# Reshaping a nanobody against a DUF72 domain-containing protein

The surface this nanobody covers on its target, a DUF72 domain-containing protein, consists of the end of a polar helix, the loop after it and a neighbouring stretch near the end of the chain. All structures and binding changes described here are a computational model's predictions, not experimental observations.

Target sequence: RYAARLGSVEINTSFYRPHLPTTYARWACSVPTYFRFAVKLPRTITHELRLEGCEDALDAFLGQCQHLGDRLGCLLVQLPPSLAHDASRDRCFFEYLRQRHAGHVAVEPRHASWQAAQSMLMDLCI

Starting nanobody: DVQLVESGGGLVQPGGSLRLSCAASGDTSGIIRMGWYRQAPGKQRELVATILRSGSPRYADSVKGRFTISRDNAKNTVYLQMNSLRPEDTAVYYCNAAAFRPYAGGENYWGQGTLVTVSS

Computed backbone of the complex, before any changes:
């Protein structure tokens, strides 16, 4: 349990498998009200679908992790090293996400082309 | 804090049109999304339409093709043009603004609502 040590913790298991809404709710209840979770997006979205056609998967993921309530601090979008930036694909993905999540979003791009995405990400407060 | 003021509700016959407006004031710099939700008696509040700062809209399936959301960023105002109104569109319509705050994350603000009645 790391809840009181840093005031935040990263959930990485969501990258590998979905968790039940009740699991997220239980985690939220196990920490102080000021505590915030960072939750990594599923591998299905970032690595398998590569940010394209992932509306259903994203809806399912958000429906699960939003049971953290006000303890959901940040969504982590870690991208594969092979995923180059595509202006229309990536804007479509992040706009879809911002229509559904107003909190913190952190993107970890691993391909150099993502330097060109800075203005789009700033537009969406990412 | 953000204050939202709605206008434009009223009584209209089926097939008619109304235009809703919502002006945001206060600390508006962080608003990333504005939109409209509605609540009919005995039902849960539901999404109608939202629009990002960029102008990208989202619509509930029940209103696609009939309602159009638009935004004037200079005035911090969102509009909902409602055409081909049906009795099932009768509800209190609420303006919503979602703001991103670096220290607090996402915050939602709500207007007080404006009644739309579609009846012959």
């Amino acid at each position: 349990r790391y809840a009181a040590r840093l005031g935040s913790v990263e959930i990485n298991t969501s990258f590998y498998r979905p968790h039940l809404p009740t699991t997220y709710a239980r985690w939220a209840c196990s920490v102080p009200t000021y505590f915030r979770f960072a939750v990594k997006l599923p591998r299905t979205i970032t690595h398998e679908l590569r940010l394209e056609g992932c509306e259903d998967a994203l809806d399912a993921f958000l429906g699960q992790c939003q049971h953290l309530g006000d303890r959901l601090g940040c969504l982590l979008v870690q991208l594969p090293p092979s995923l180059a930036h595509d202006a229309s694909r990536d804007r479509c993905f992040f706009e879809y996400l911002r229509q559904r999540h107003a909190g913190h979003v952190a993107v970890e791009p691993r391909h150099a082309s993502w330097q060109a995405a800075q203005s789009m990400l700033m537009d969406l407060c990412i | 804090d953000v204050q939202l003021v709605e206008s434009g509700g009223g009584l209209v016959q089926p097939g008619g049109s109304l235009r809703l407006s919502c002006a945001a004031s206060g600390d508006t710099s962080g608003i990333i999304r504005m939109g409209w939700y509605r609540q009919a008696p005995g039902k849960q509040r539901e999404l109608v339409a939202t629009i990002l700062r960029s102008g990208s809209p989202r619509y509930a399936d029940s209103v696609k093709g009939r309602f159009t959301i638009s935004r004037d960023n200079a005035k911090n105002t969102v509009y909902l043009q409602m055409n081909s109104l049906r009795p099932e569109d009768t509800a209190v319509y609420y303006c919503n603004a979602a703001a991103f705050r670096p220290y607090a994350g996402g915050e939602n603000y709500w207007g007080q609502g404006t009644l739309v009645t579609v009846s012959s």

Numbering is sequential along each chain, with no antibody scheme. In the binder's CDR1, I32 rests against target R98, A102 and C125, while R33 hydrogen-bonds to the backbone of target R98 and Q99. CDR2 lies along the helix, and CDR3 meets the loop around target H104. Each step changes the parent, meaning the best binder so far.

## CDR2 and the target helix

Step 1, T50V+R58N+F100M, is expected to reduce affinity sharply. Valine lacks the hydroxyl with which T50 bonds to target Q99, asparagine shortens a side chain lying against target Q99 and R100, and methionine replaces a ring touching target G103, H104 and C125. The variant cannot be placed reliably, so any of these could be responsible.

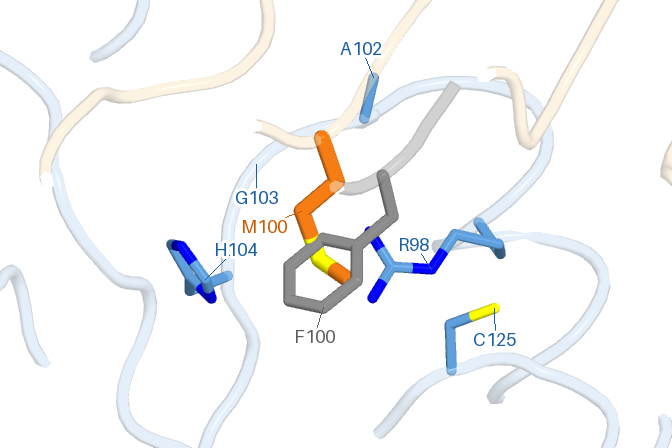
F100M near target G103, H104 and C125, with the old side chain gray, the new one orange and target residues blue. These views use one predicted model apiece and draw its polar contacts as dashes; a bond that most other predictions lack is treated as absent in the text.

With L52T+S56Y+G105P in step 2, the modelled interface deteriorates badly. In the parent, L52 covers target E95, R98 and Q99, S56 bonds to target E95 and Q99, and G105 only grazes the target loop. No dependable pose emerges, but a smaller residue at 52 and a bulky one at 56 may fit the helix poorly.

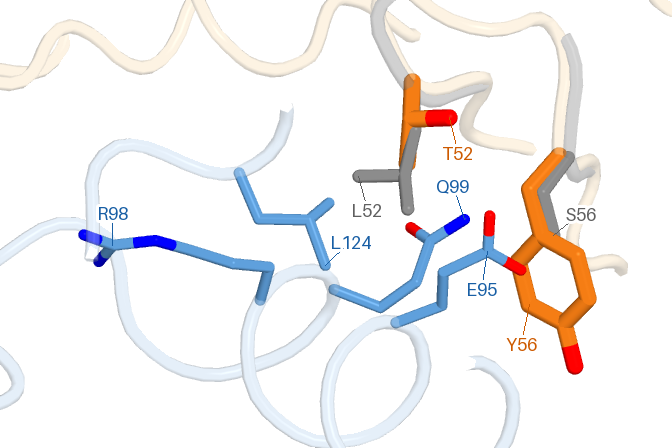
L52T+S56Y laid onto the parent's pose, beside target E95, R98 and Q99.

Step 3, I32F+S54P+S56T, is expected to hurt. Proline removes the hydroxyl through which S54 can bond to target E95, phenylalanine may crowd the space I32 fills, and threonine adds a branch beside the helix. These are inferences from the parent, since the variant's placement is uncertain.

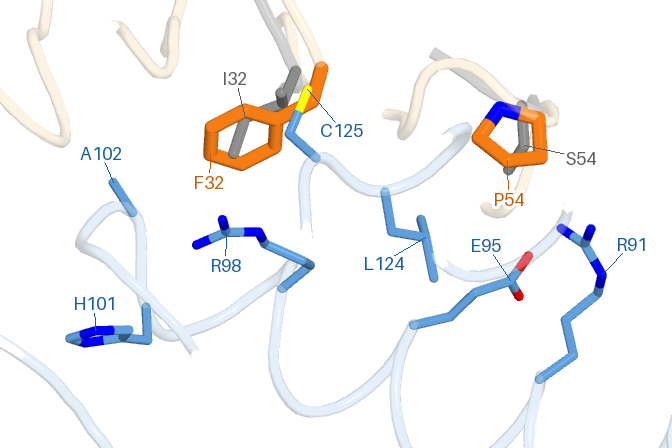
I32F+S54P with target E95, R98, A102 and C125.

## CDR3, CDR1 and the target loops

In step 4, S54T+A104G+G105P, predicted affinity increases. T54 keeps the bond to target E95 and adds contact with target D123 and L124. Binder residues 104 and 105, previously little engaged, now form backbone hydrogen bonds with target L72 and G103 respectively, and P105 leans on target D70. Flexible glycine beside rigid proline may help CDR3 turn toward the surface, though no change is tested alone. This variant becomes the parent.

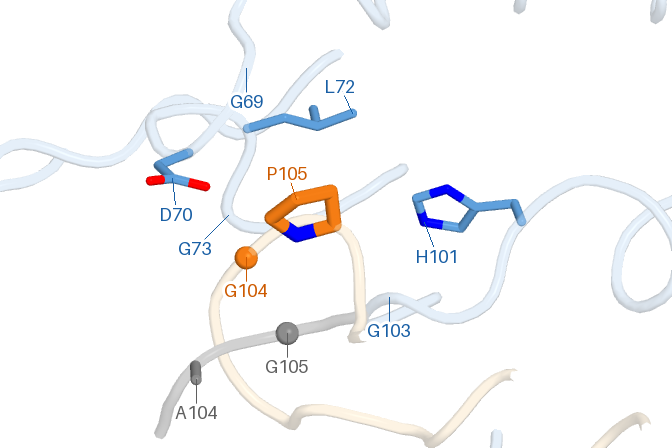
A104G+G105P near target D70, L72 and G103, with the old binder laid onto the new pose.

Step 5, I32T+I51A, is predicted to destabilize the complex severely. Threonine makes the contact residue at 32 smaller and more polar. Binder I51 hardly reaches target Q99, so trimming it may instead disturb the nanobody's own packing. There is no trustworthy pose to check either idea.

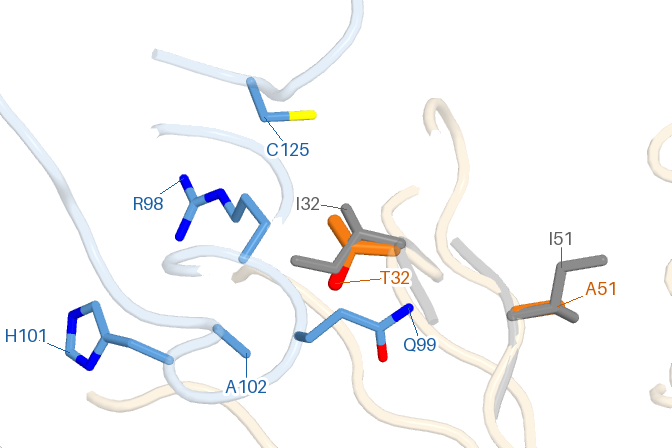
I32T+I51A laid onto the parent's pose, near target R98, Q99, A102 and C125.

The modelled interface improves in step 6, with A99V+F100P+Y103F. P100 sits against target R98 and C125, and F103 meets target H104, whereas the tyrosine only skimmed target R36 and G73. Proline may brace the loop while the less polar ring settles against the histidine. Binder position 99 stays peripheral, I32 trades target A102 for L124, and binder R58 gains a bond to the backbone of target Q99. All three changes carry forward.

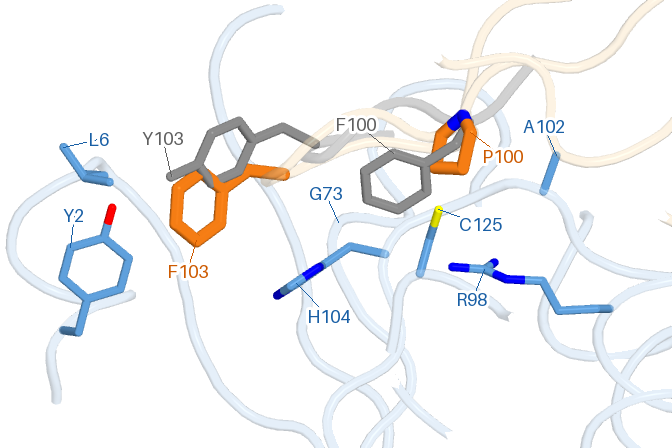
F100P+Y103F with target G73, R98, H104 and C125.

Step 7, P57T+P102L, leaves predicted affinity about the same. Leucine makes fuller contact with target H104 than proline does, while binder residue 57 remains at the fringe of target Q99. Added contact need not bring a gain, and the parent is kept.

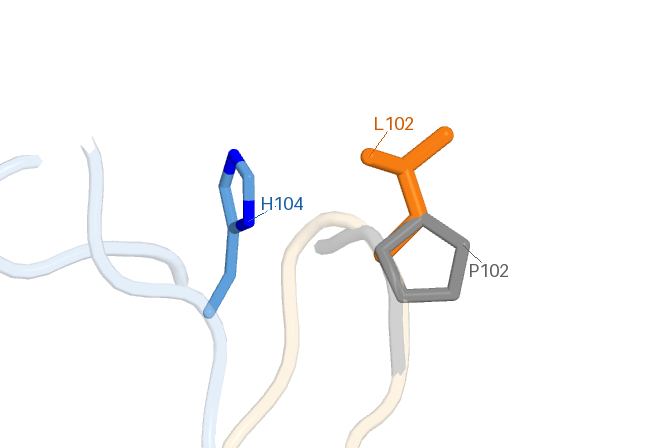
P102L beside target H104.

Step 8, I32V+P57T+P102L, is expected to reduce affinity. It differs from step 7 only by I32V, which implicates the shorter side chain. V32 touches target R98, A102 and C125 but loses L124, and binder R53 loses its bond to target D123. A new salt bridge from binder R101 to target D70 apparently does not compensate.

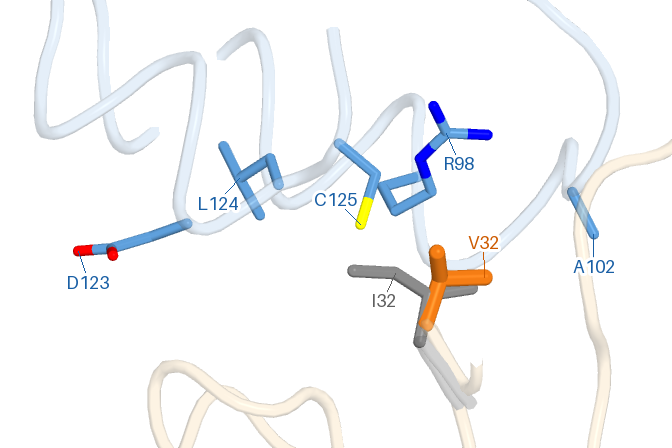
I32V among target R98, A102, L124 and C125.

## The patch around target R98 and C125

Predicted affinity decreases steeply in step 9, with I32V+L52Q+T54P. Besides shortening I32, this puts a polar amide where leucine covers the helix and removes the T54 hydroxyl beside target E95. Lost packing and hydrogen bonding are plausible causes, although the bound arrangement is unresolved.

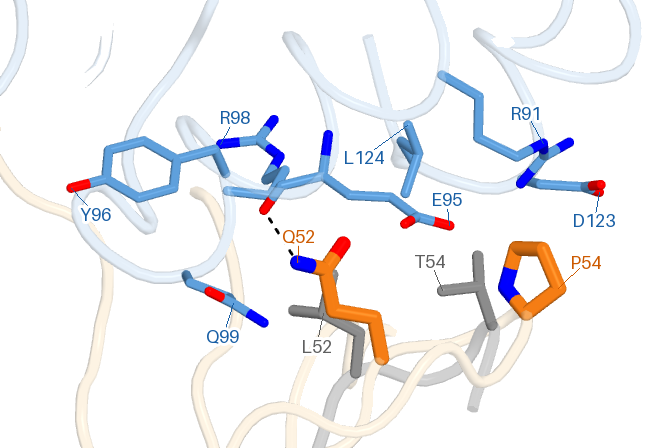
L52Q+T54P with target E95, R98, Q99 and L124.

Step 10, I32N+P100A+F103R, is expected to hurt greatly. N32 still reaches target C125, but with a polar group. A100 only brushes the target R98 and C125 surface that proline covers, and R103 gives up the ring's contact with target H104. Together these suggest a loss of nonpolar packing.

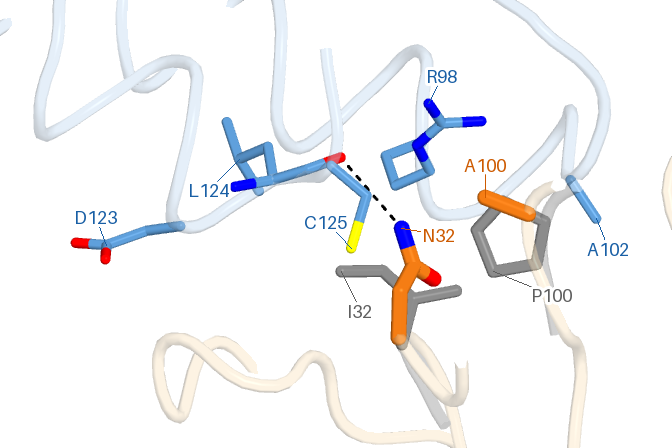
I32N+P100A near target R98, A102 and C125.

In step 11, I32V+P102L, the modelled interface deteriorates markedly. Valine again loses target L124, while binder P100 loses target C125 and binder G104 loses its backbone bond to target G73. The contacts do not clearly explain why this fares worse than step 8, which also carries P57T.

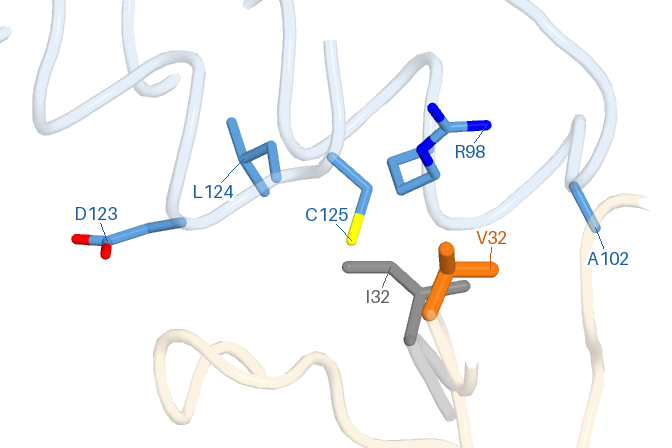
I32V with target R98, D123, L124 and C125.

## The helix and the CDR3 rim

Step 12, R33D+V99I+F103Y, is predicted to destabilize the complex strongly. Aspartate cannot donate hydrogen bonds to the backbone of target R98 and Q99 as arginine does. Tyrosine restores a hydroxyl to the ring beside target H104, and isoleucine enlarges a marginal contact. Without a reliable pose, R33D is only the likeliest suspect.

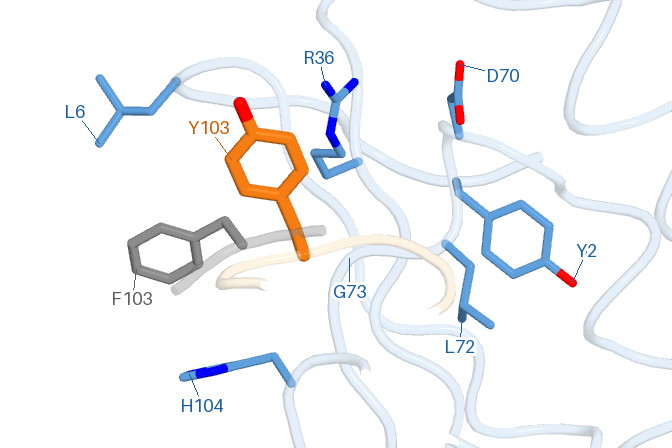
F103Y near target R36, G73 and H104.

With T54K+V99T+R101L in step 13, predicted affinity decreases substantially. Lysine might seem suited to acidic target E95, yet the threonine's bond there disappears, and K54 instead contacts target R91 and D123. Binder R53 also loses its bond to target D123. Binder positions 99 and 101 stay marginal, which points tentatively to disruption in CDR2.

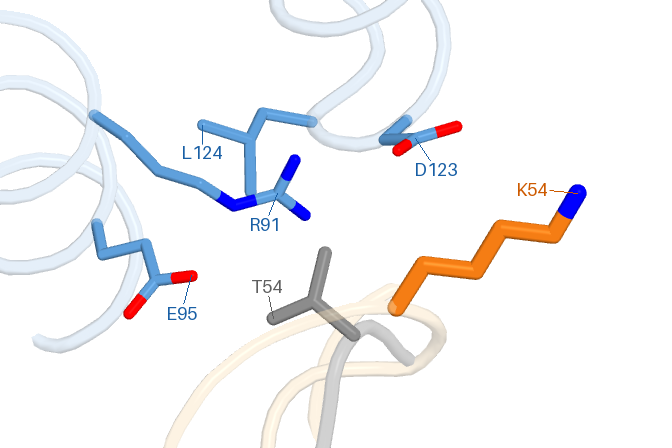
T54K with target R91, E95, D123 and L124.

Step 14, G104R+E107L, is expected to enhance affinity. R104 keeps glycine's backbone bonds to target G73 and H104, and binder residue 107 has no lasting target contact before or after. The contacts therefore do not explain the gain; altered charge or loop shape might. Binder I32 even loses target L124, so that loss alone is unlikely to explain the I32V results. This is the new parent.

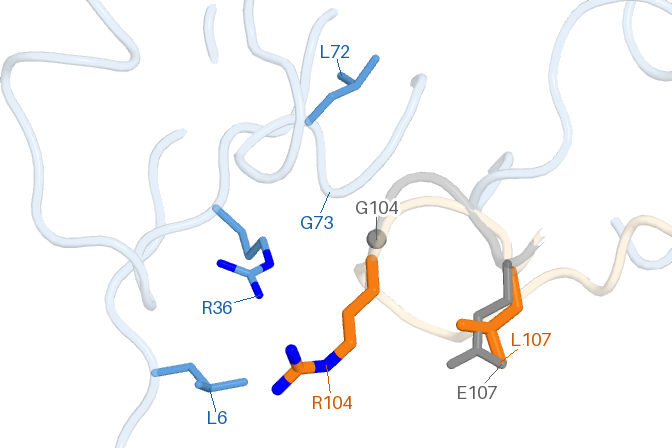
G104R+E107L with target L6, R36, L72 and G73.

Step 15, R33I+I51Y+A98H, is expected to hurt severely. Isoleucine cannot make the arginine's side-chain bonds to the helix end. The other changes put large rings at positions that scarcely meet the target and might crowd the nanobody itself. The variant has no well-defined placement, so the cause stays open.

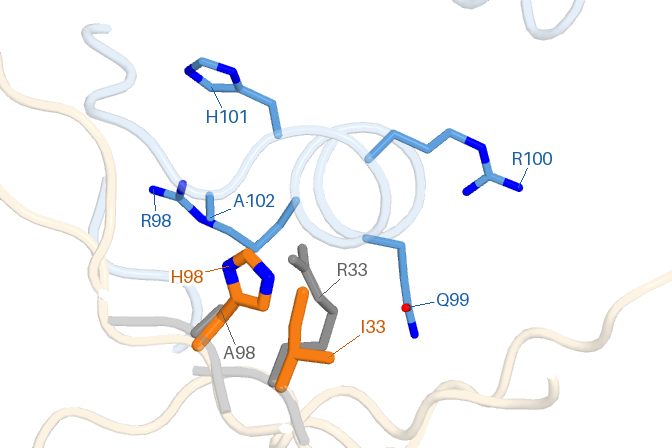
R33I+A98H near target R98, Q99 and A102.

In step 16, P100V+F103L+G106Q is expected to reduce affinity considerably. Q106 gains a bond to the backbone of target A102, but V100 loses target R98 and L103 no longer holds target H104. Binder R104 also loses its bond to target G73, suggesting that the proline and aromatic ring help position the loop.

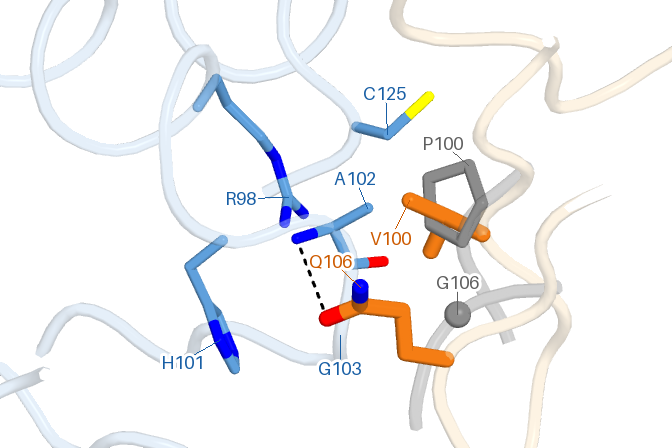
P100V+G106Q with target R98, A102, G103 and C125.

The modelled interface deteriorates in step 17, with T50R+R53I+S56Y. R50 bonds extensively to target Q99, but I53 loses the bond to target D123, and Y56 lies against target E95 without the serine's hydrogen bond. Richer bonding at one residue apparently fails to offset losses at others.

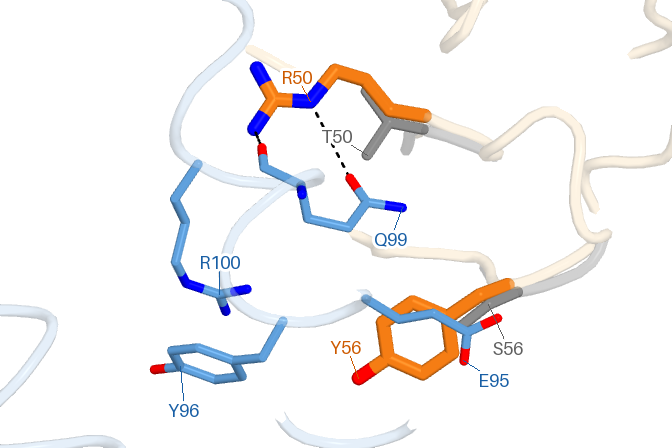
T50R+S56Y beside target E95, Y96, Q99 and R100.

## The whole interface

The best design is that of step 14, carrying S54T+A99V+F100P+Y103F+A104R+G105P+E107L relative to the start. Its predicted binding is far better than the starting nanobody's, and its interface is modelled with confidence.

Final nanobody: DVQLVESGGGLVQPGGSLRLSCAASGDTSGIIRMGWYRQAPGKQRELVATILRTGSPRYADSVKGRFTISRDNAKNTVYLQMNSLRPEDTAVYYCNAAVPRPFRPGLNYWGQGTLVTVSS

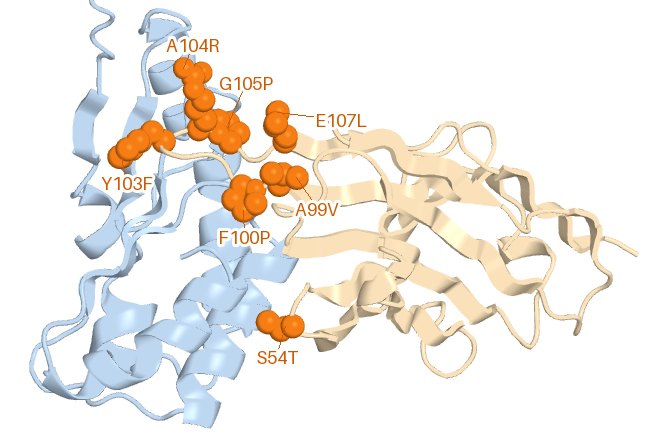
The final complex, with the target pale blue, the binder pale orange and side chains that differ from the start as orange spheres.

Along the helix, the predictions favor a long hydrogen-bond donor at binder position 33, leucine at 52, and small hydroxyl-bearing residues at 50, 54 and 56 to meet target Q99 and E95. Beside it, they favor binder R53 reaching the backbone of target D123, and nonpolar I32 and P100 against target R98 and C125. At the loops, they favor binder F103 against target H104, P105 against target D70, and a CDR3 backbone able to bond with target G73 and H104, which either glycine or arginine at binder position 104 allows.

The predictions argue against shrinking I32 or making it polar, replacing R33, placing proline or lysine at 54 or tyrosine at 56, and removing the ring at 103. Because the changes come in groups, most of these preferences describe combinations, with the most direct single-position evidence supporting isoleucine over valine at binder position 32.